Mutating a nanobody against a DUF4326 protein

A histidine sits in a loop of our target, a DUF4326 domain-containing protein from a marine sediment metagenome. Its ring can donate a hydrogen bond, accept one, or lie against a nonpolar side chain. What should a 118-residue nanobody offer this residue and its surroundings? Every structure and every verdict on binding here comes from computation, and none from experiment.

Target sequence: MRTRVTNIRYTFIDTRLIGTIRIDRTTIFGNPFKIKKGCTRKQSIEKFKSYFYNRIKTDKVFRQRIKALGGHVLGCWCKPLLCHGDIIVEYLDSENEKKKTYNRIG

Starting nanobody: QVQLVESGGGLVQPGGSLRLSCVDSRSISGIYVYNWYRQAPGKERELVAALFSGGGTNYADSVKGRFTISRDNAKNTVYLQMRDLKPEDTAVYYCNLLDLTTGEPSPWGQGTQVTVSS

Modelled complex:
């Protein structure tokens, strides 16, 4: 039910066999801000957060595709380290809280 | 052009079983996931089961052990086998296909009503 992020480096097999949606740079859900000399993990994810929330607000197709990830297990290469998938989950969790607030009144 | 069509719903007593069908009129290749969602009146649509192109599955905690998602590749049909049905399972059930290469979900169909009442 709740969206979560897991590390896929230990699967050794196609993520289609373990029920995980990839969010790495092979997909449109990837973080375009590579970690490298001059760009730490924290800096990459901060850049991703700004980029992500701007796209959510301005790109209806992107928003629809991100919302379609709700309830799924998302696969990345970074966990247990901080990753851009944490930003995606944060967004999806915040959307669920808004919907719960509306539904609780009814 | 491609539309997924849900069927197999009905009225059933608690503890009963139903099998829902989701027909995709075209052959699908590549990387994808079939989803079953449900929506009860006044509630948001929720994911209940997912079947990946490689055979992997996921289920909502509320349906684990009672629902099984499967596919007949020859018929391009995805099934949701529901057992031990409860009044809480009453909803309109929808299927869709998520293309994992593009992230694009298929259009929503009409759905199929499942009603579990004593």
């Amino acid at each position: 039910m709740r969206t979560r992020v897991t590390n896929i480096r230990y699967t050794f097999i196609d993520t289609r066999l373990i029920g995980t949606i990839r969010i790495d740079r092979t997909t449109i859900f990837g973080n375009p801000f590579k970690i490298k000399k001059g760009c730490t993990r924290k800096q990459s994810i901060e850049k991703f957060k700004s980029y992500f929330y701007n796209r959510i607000k301005t790109d209806k197709v992107f928003r629809q595709r991100i919302k379609a990830l709700g309830g799924h297990v998302l696969g990345c290469w970074c966990k247990p380290l901080l990753c851009h998938g944490d930003i995606i989950v944060e967004y999806l969790d915040s959307e669920n809280e808004k919907k719960k607030t509306y539904n609780r009144i009814g | 052009q491609v539309q997924l069509v849900e069927s197999g719903g009905g009225l059933v007593q608690p503890g009963g079983s139903l099998r829902l069908s989701c027909v995709d009129s075209r052959s699908i290749s590549g990387i994808y996931v079939y989803n079953w969602y449900r929506q009860a009146p006044g509630k948001e649509r929720e994911l209940v089961a997912a079947l990946f192109s490689g055979g992997g599955t996921n289920y909502a905690d509320s349906v684990k052990g009672r629902f099984t998602i499967s596919r007949d590749n020859a018929k391009n049909t995805v099934y949701l086998q529901m057992r031990d049905l409860k009044p809480e399972d009453t909803a309109v059930y929808y299927c869709n296909l998520l293309d994992l290469t593009t992230g694009e979900p298929s259009p929503w169909g009409q759905g199929t009503q499942v009603t579990v009442s004593s």

Numbering runs sequentially along each chain, with no antibody scheme. The histidine is target H72, which initially hydrogen-bonds to binder N35 in CDR1 and touches binder V33 and L47. CDR2 lies against the target loop around G19, T20 and I21, while CDR3 reaches I21 and the helical residues Q64, R65 and A68. Each trial mutates the best design so far, called the parent sequence.

1. Is the G54E+G56A+N58R variant a weaker or stronger partner for the target? Much stronger, the prediction says. In CDR2, R58 keeps the asparagine's hydrogen bond to the target G19 backbone, and its longer chain adds packing against G19 and V73, despite approaching the target's positively charged R4. A56 settles against target I18, which E54 only grazes. Framework E44 loses its salt bridge to target K99. The added packing plausibly outweighs these costs, though no single mutation can take the credit. All three are carried forward.

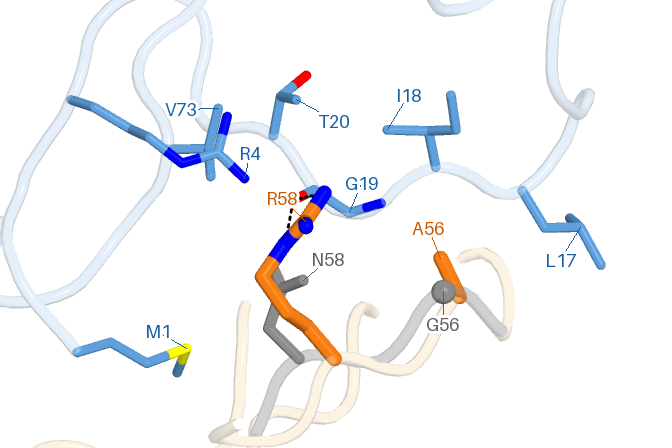
N58R and G56A near target R4, I18, G19 and V73, with old side chains in gray, new ones in orange and target residues in blue. Each close-up shows one of several predicted models, with close polar atoms joined by dashes; only those that persist from model to model count as bonds in the text.

2. Which binds more tightly, the F52S+G103A variant or the parent sequence? The parent sequence, by a wide predicted margin, so it stays. Its F52 in CDR2 covers target G19, T20 and I21, while G103 in CDR3 skims target I28, F29 and R65. The variant cannot be placed reliably, so we can only infer the cause: serine gives up a broad aromatic surface, and alanine may restrict a loop that needs glycine's flexibility.

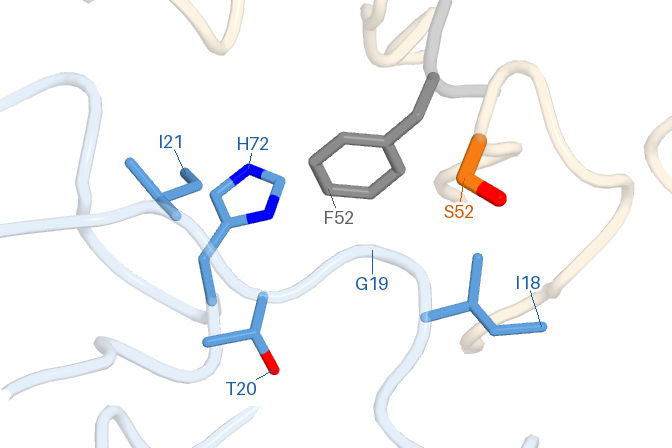
F52S beside target G19, T20, I21 and H72.

3. Is it true that N35Q+G103W would leave binding unaffected? No, predicted binding drops sharply, and neither mutation is kept. Glutamine carries the same amide as binder N35 one carbon farther out, which could spoil the hydrogen bond to target H72. Tryptophan puts a double ring where glycine had no side chain. With no trustworthy model of the complex, either remains a suspect.

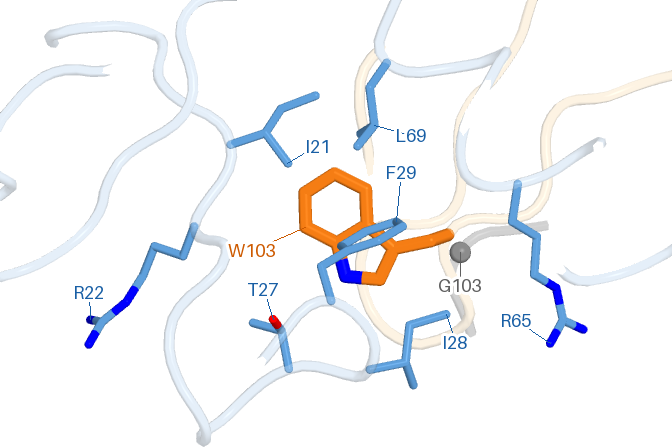
G103W, with the variant laid onto the parent's pose, near target I28, F29 and R65.

4. Does N35Y+L98A+T101P raise binding? It doesn't; it lowers predicted binding greatly, and the parent sequence stands. Tyrosine may be too large to take over N35's bond to target H72. In CDR3, alanine removes most of the leucine that rests on target A68, and proline constrains the backbone where T101 brushes target I28. No dependable arrangement emerges to help separate these effects.

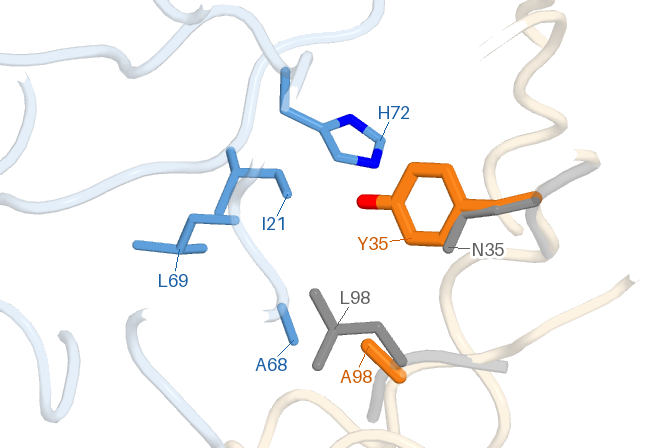
N35Y and L98A, superimposed on the parent's pose, with target I21, A68, L69 and H72.

5. Gain, loss or no change from I31D+E104T? A predicted gain. Binder E104 began with a salt bridge to target R65 but hardly touches it in the parent sequence, whereas the shorter T104 makes a hydrogen bond to it. Position 31 in CDR1 has no lasting target contact now, as either isoleucine or aspartate. The new bond is the visible candidate, although an indirect effect of D31 is possible. Both mutations join the parent sequence.

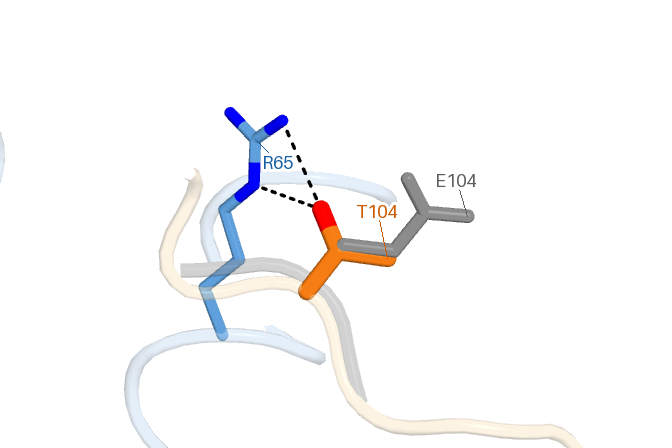
E104T beside target R65.

6. Would you class F52Y+Y59H as affinity-enhancing, affinity-reducing or neutral? Affinity-enhancing, as modelled. Y52 still lies on target G19 and T20, but trades I21 for H72, with which it both packs and forms a hydrogen bond. Tyrosine seems well suited here, offering a ring to the loop and a hydroxyl to the histidine. Binder V33 now meets target I21, while T104 loses its bond to R65. Position 59 only grazes target M1, before and after. The pair is carried forward, its separate contributions unknown.

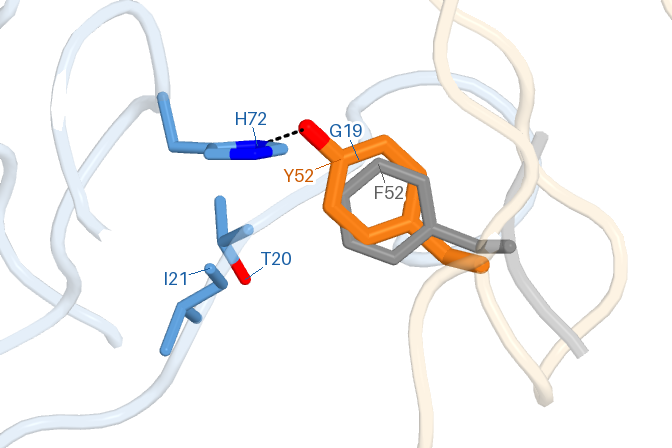
F52Y among target G19, T20, I21 and H72.

7. Does Y52F+R58N make a weaker or stronger partner? Weaker, by prediction, so the parent sequence is retained. Both positions return to their starting residues. F52 regains target I21 but gives up H72, and binder V33 comes off I21. R58, which by now packs against target M1, G19 and V73 and bonds to the G71 backbone, becomes an asparagine that engages only G19. The result suggests that the hydroxyl, the arginine's reach or both are useful.

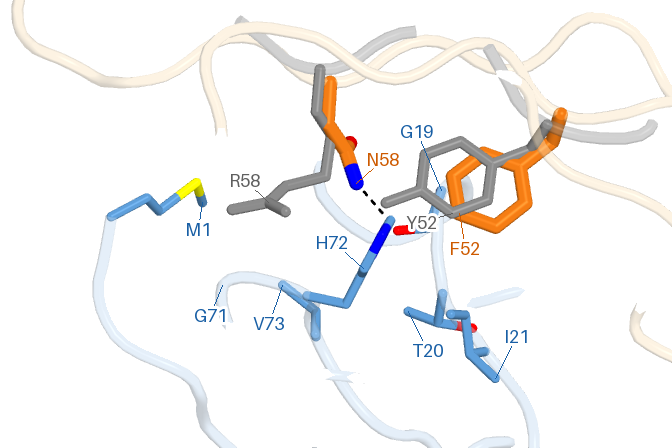
R58N and Y52F with target M1, G19, I21, G71, H72 and V73.

8. Compare Y52N+E54D with the parent sequence: which holds the target more tightly? The parent sequence is expected to, by far, and we keep it. Asparagine can form hydrogen bonds, but probably cannot span target G19, T20 and H72 as Y52 does. E54D keeps its charge and shortens a side chain that scarcely meets G19 and T20. Suspicion therefore leans toward the lost ring, though no reliable structure is available to check.

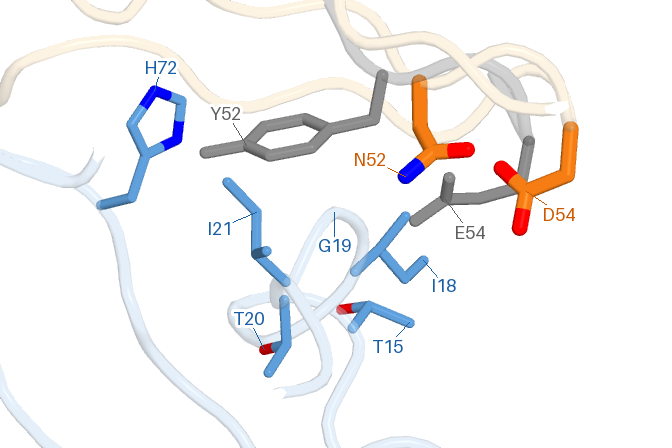
Y52N and E54D near target I18, G19, T20 and H72.

9. Would binding be unaffected by N35Q+E54Y? No, computed binding falls steeply, and the pair is discarded. E54Y puts a bulky ring at the margin of the target's G19 and T20, while N35Q again lengthens a partner of target H72. The variant finds no convincing position. Two large losses now share N35Q, which hints that the amide's reach matters, but each includes a second mutation.

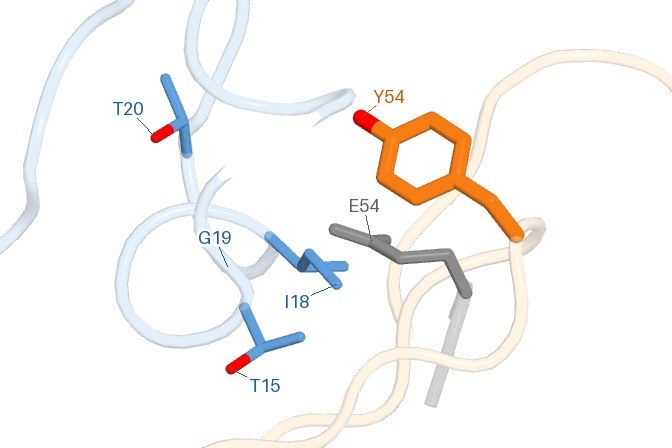
E54Y near target T15, I18, G19 and T20.

10. Would you say L98Y+T101I raises binding? It doesn't; the prediction is far lower, and the parent sequence stays. Binder L98 rests on target A68, whose methyl group offers a small nonpolar patch on the helix. Tyrosine may be too long or too polar for that spot, and isoleucine removes a hydroxyl at the fringe of target I28. The variant's own contacts are too uncertain to read.

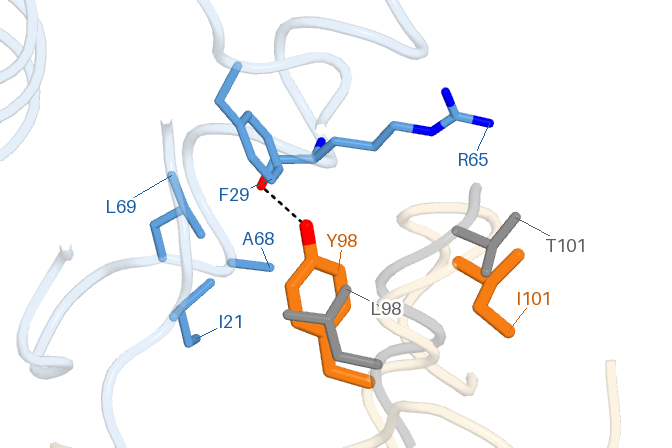
L98Y and T101I with target I21, F29, R65 and A68.

11. Is R58H+P105G a gain, a loss or no change? A large predicted loss, so it is set aside. Histidine is shorter than arginine and usually uncharged, and may not reach both target V73 and the G71 backbone. In CDR3, glycine removes the proline ring that sits against target Q64 and A68, and loosens the backbone. Two separate patches could suffer, and no clear binding geometry remains.

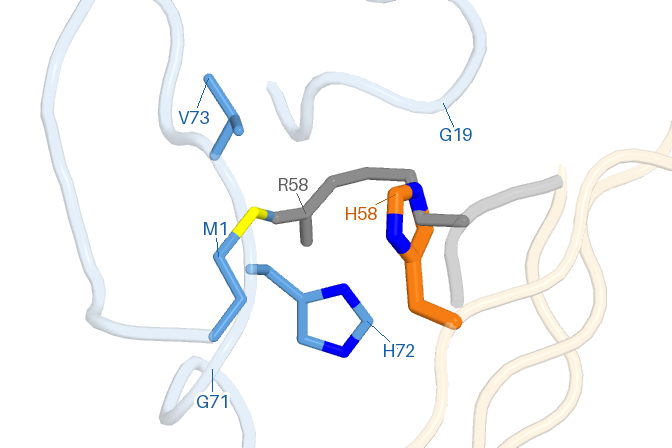
R58H beside target M1, G19, G71 and V73.

12. Is L98W+T101Y affinity-enhancing, affinity-reducing or neutral? Strongly affinity-reducing in the calculation, leaving the parent sequence unchanged. Two large aromatics replace the leucine on target A68 and the threonine near target I28, and the complex no longer models reliably. Crowding is a reasonable guess. Smaller and larger replacements for L98 have both accompanied losses, suggesting a need for matched size, although T101 changed each time too.

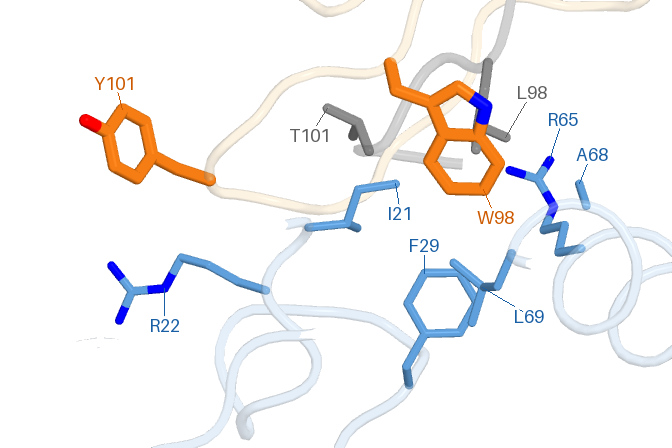
L98W and T101Y near target I21, F29, R65 and A68.

13. Is the N35S+T102I variant a weaker or stronger partner? Much weaker, the modelling suggests, and it is dropped. Serine may fall short of target H72, so shortening N35 could be as disruptive as lengthening it. Binder T102 has a backbone hydrogen bond with target R65; isoleucine could in principle preserve it, but its bulk might shift CDR3. Without a secure placement, both explanations are conjecture.

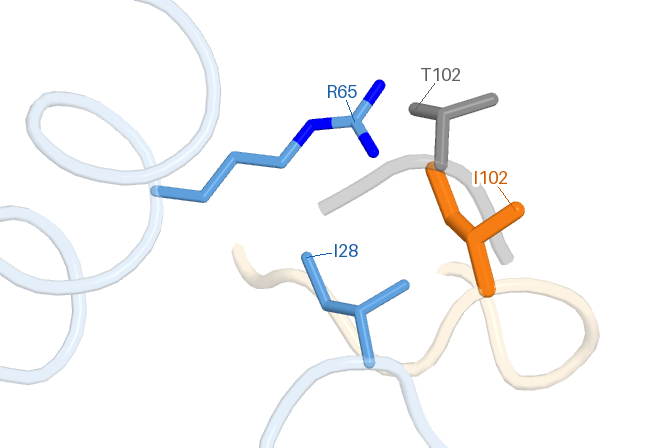
T102I beside target I28 and R65.

14. Between V33W+Y52L+L100W and the parent sequence, which binds more tightly? The parent sequence, with a large computed advantage, so we continue from it. Binder V33 and L100 both touch target I21, and two tryptophans may overfill the space around it. Leucine at 52 also lacks the hydroxyl for bonding to target H72. The variant yields no credible complex, so blame cannot be divided.

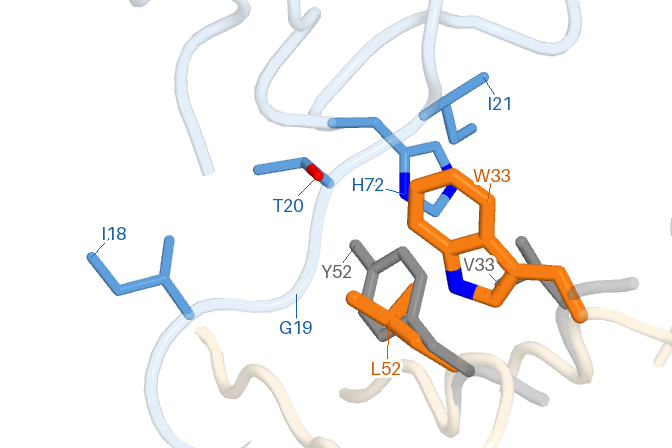
Y52L and V33W, overlaid on the parent's pose, with target G19, T20, I21 and H72.

15. Is it true that T102F+P105S leaves binding as it was? No, it is predicted to fall a long way, and neither mutation is adopted. Phenylalanine adds bulk where T102 makes its backbone bond with target R65, and serine replaces proline's rigid contact with Q64 and A68 by a small polar group. Both could unsettle CDR3 along the helix, though the new contacts cannot be assigned.

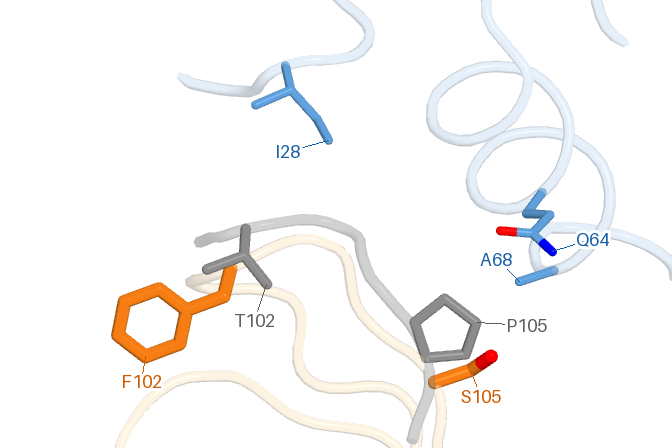
T102F and P105S near target I28, Q64 and A68.

16. Does T104V+P105I raise binding? It doesn't; it lowers expected binding, and the parent sequence holds. I105 keeps proline's contacts with target Q64 and A68 and adds R65, and binder G103 gains a backbone hydrogen bond to R65. V104, like the threonine, makes only glancing contact. However, binder L98 leaves A68. That separation, or the loss of proline's rigidity, may outweigh the additions; the contacts alone do not settle it.

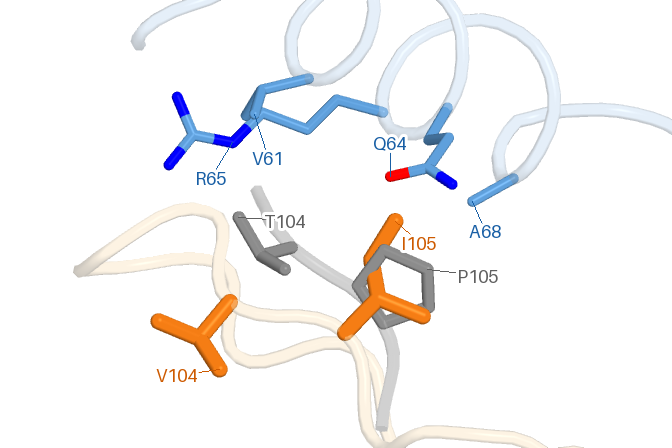
P105I and T104V with target V61, Q64, R65 and A68.

The best design overall comes from trial 6 and carries I31D+F52Y+G54E+G56A+N58R+Y59H+E104T. It is predicted to bind far better than the starting nanobody, with moderate confidence in the modelled interface.

Final sequence: QVQLVESGGGLVQPGGSLRLSCVDSRSISGDYVYNWYRQAPGKERELVAALYSEGATRHADSVKGRFTISRDNAKNTVYLQMRDLKPEDTAVYYCNLLDLTTGTPSPWGQGTQVTVSS

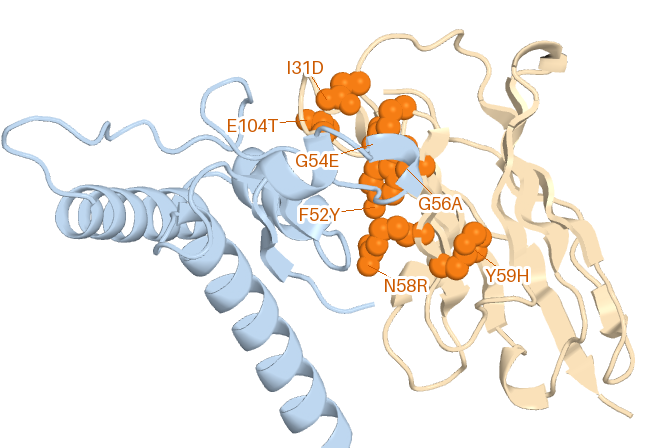
The whole final complex, with the target in pale blue, the binder in pale orange and side chains that differ from the start as orange spheres.

So what does this target want from a binder? Because mutations always came in groups, the answer for any one position is an inference. At target H72, the predictions favor two hydrogen-bonding partners: asparagine at binder position 35 and tyrosine at 52, whose ring also covers target G19 and T20. They favor a long arginine at 58, reaching target M1, G19, V73 and the G71 backbone, in the company of E54 and A56. The framework contributes too, with L47 against target M1, G71 and H72, A60 against M1, and E44 against K99, though none of these three was varied.

Elsewhere the predictions favor modest nonpolar side chains: binder V33 and L100 on target I21, L98 on A68, and P105 on Q64 and A68, with T102 keeping its backbone bond with R65. They argue against resizing N35 or L98, removing the aromatic ring at 52, replacing G103 or P105, and loading CDR3 with large aromatics.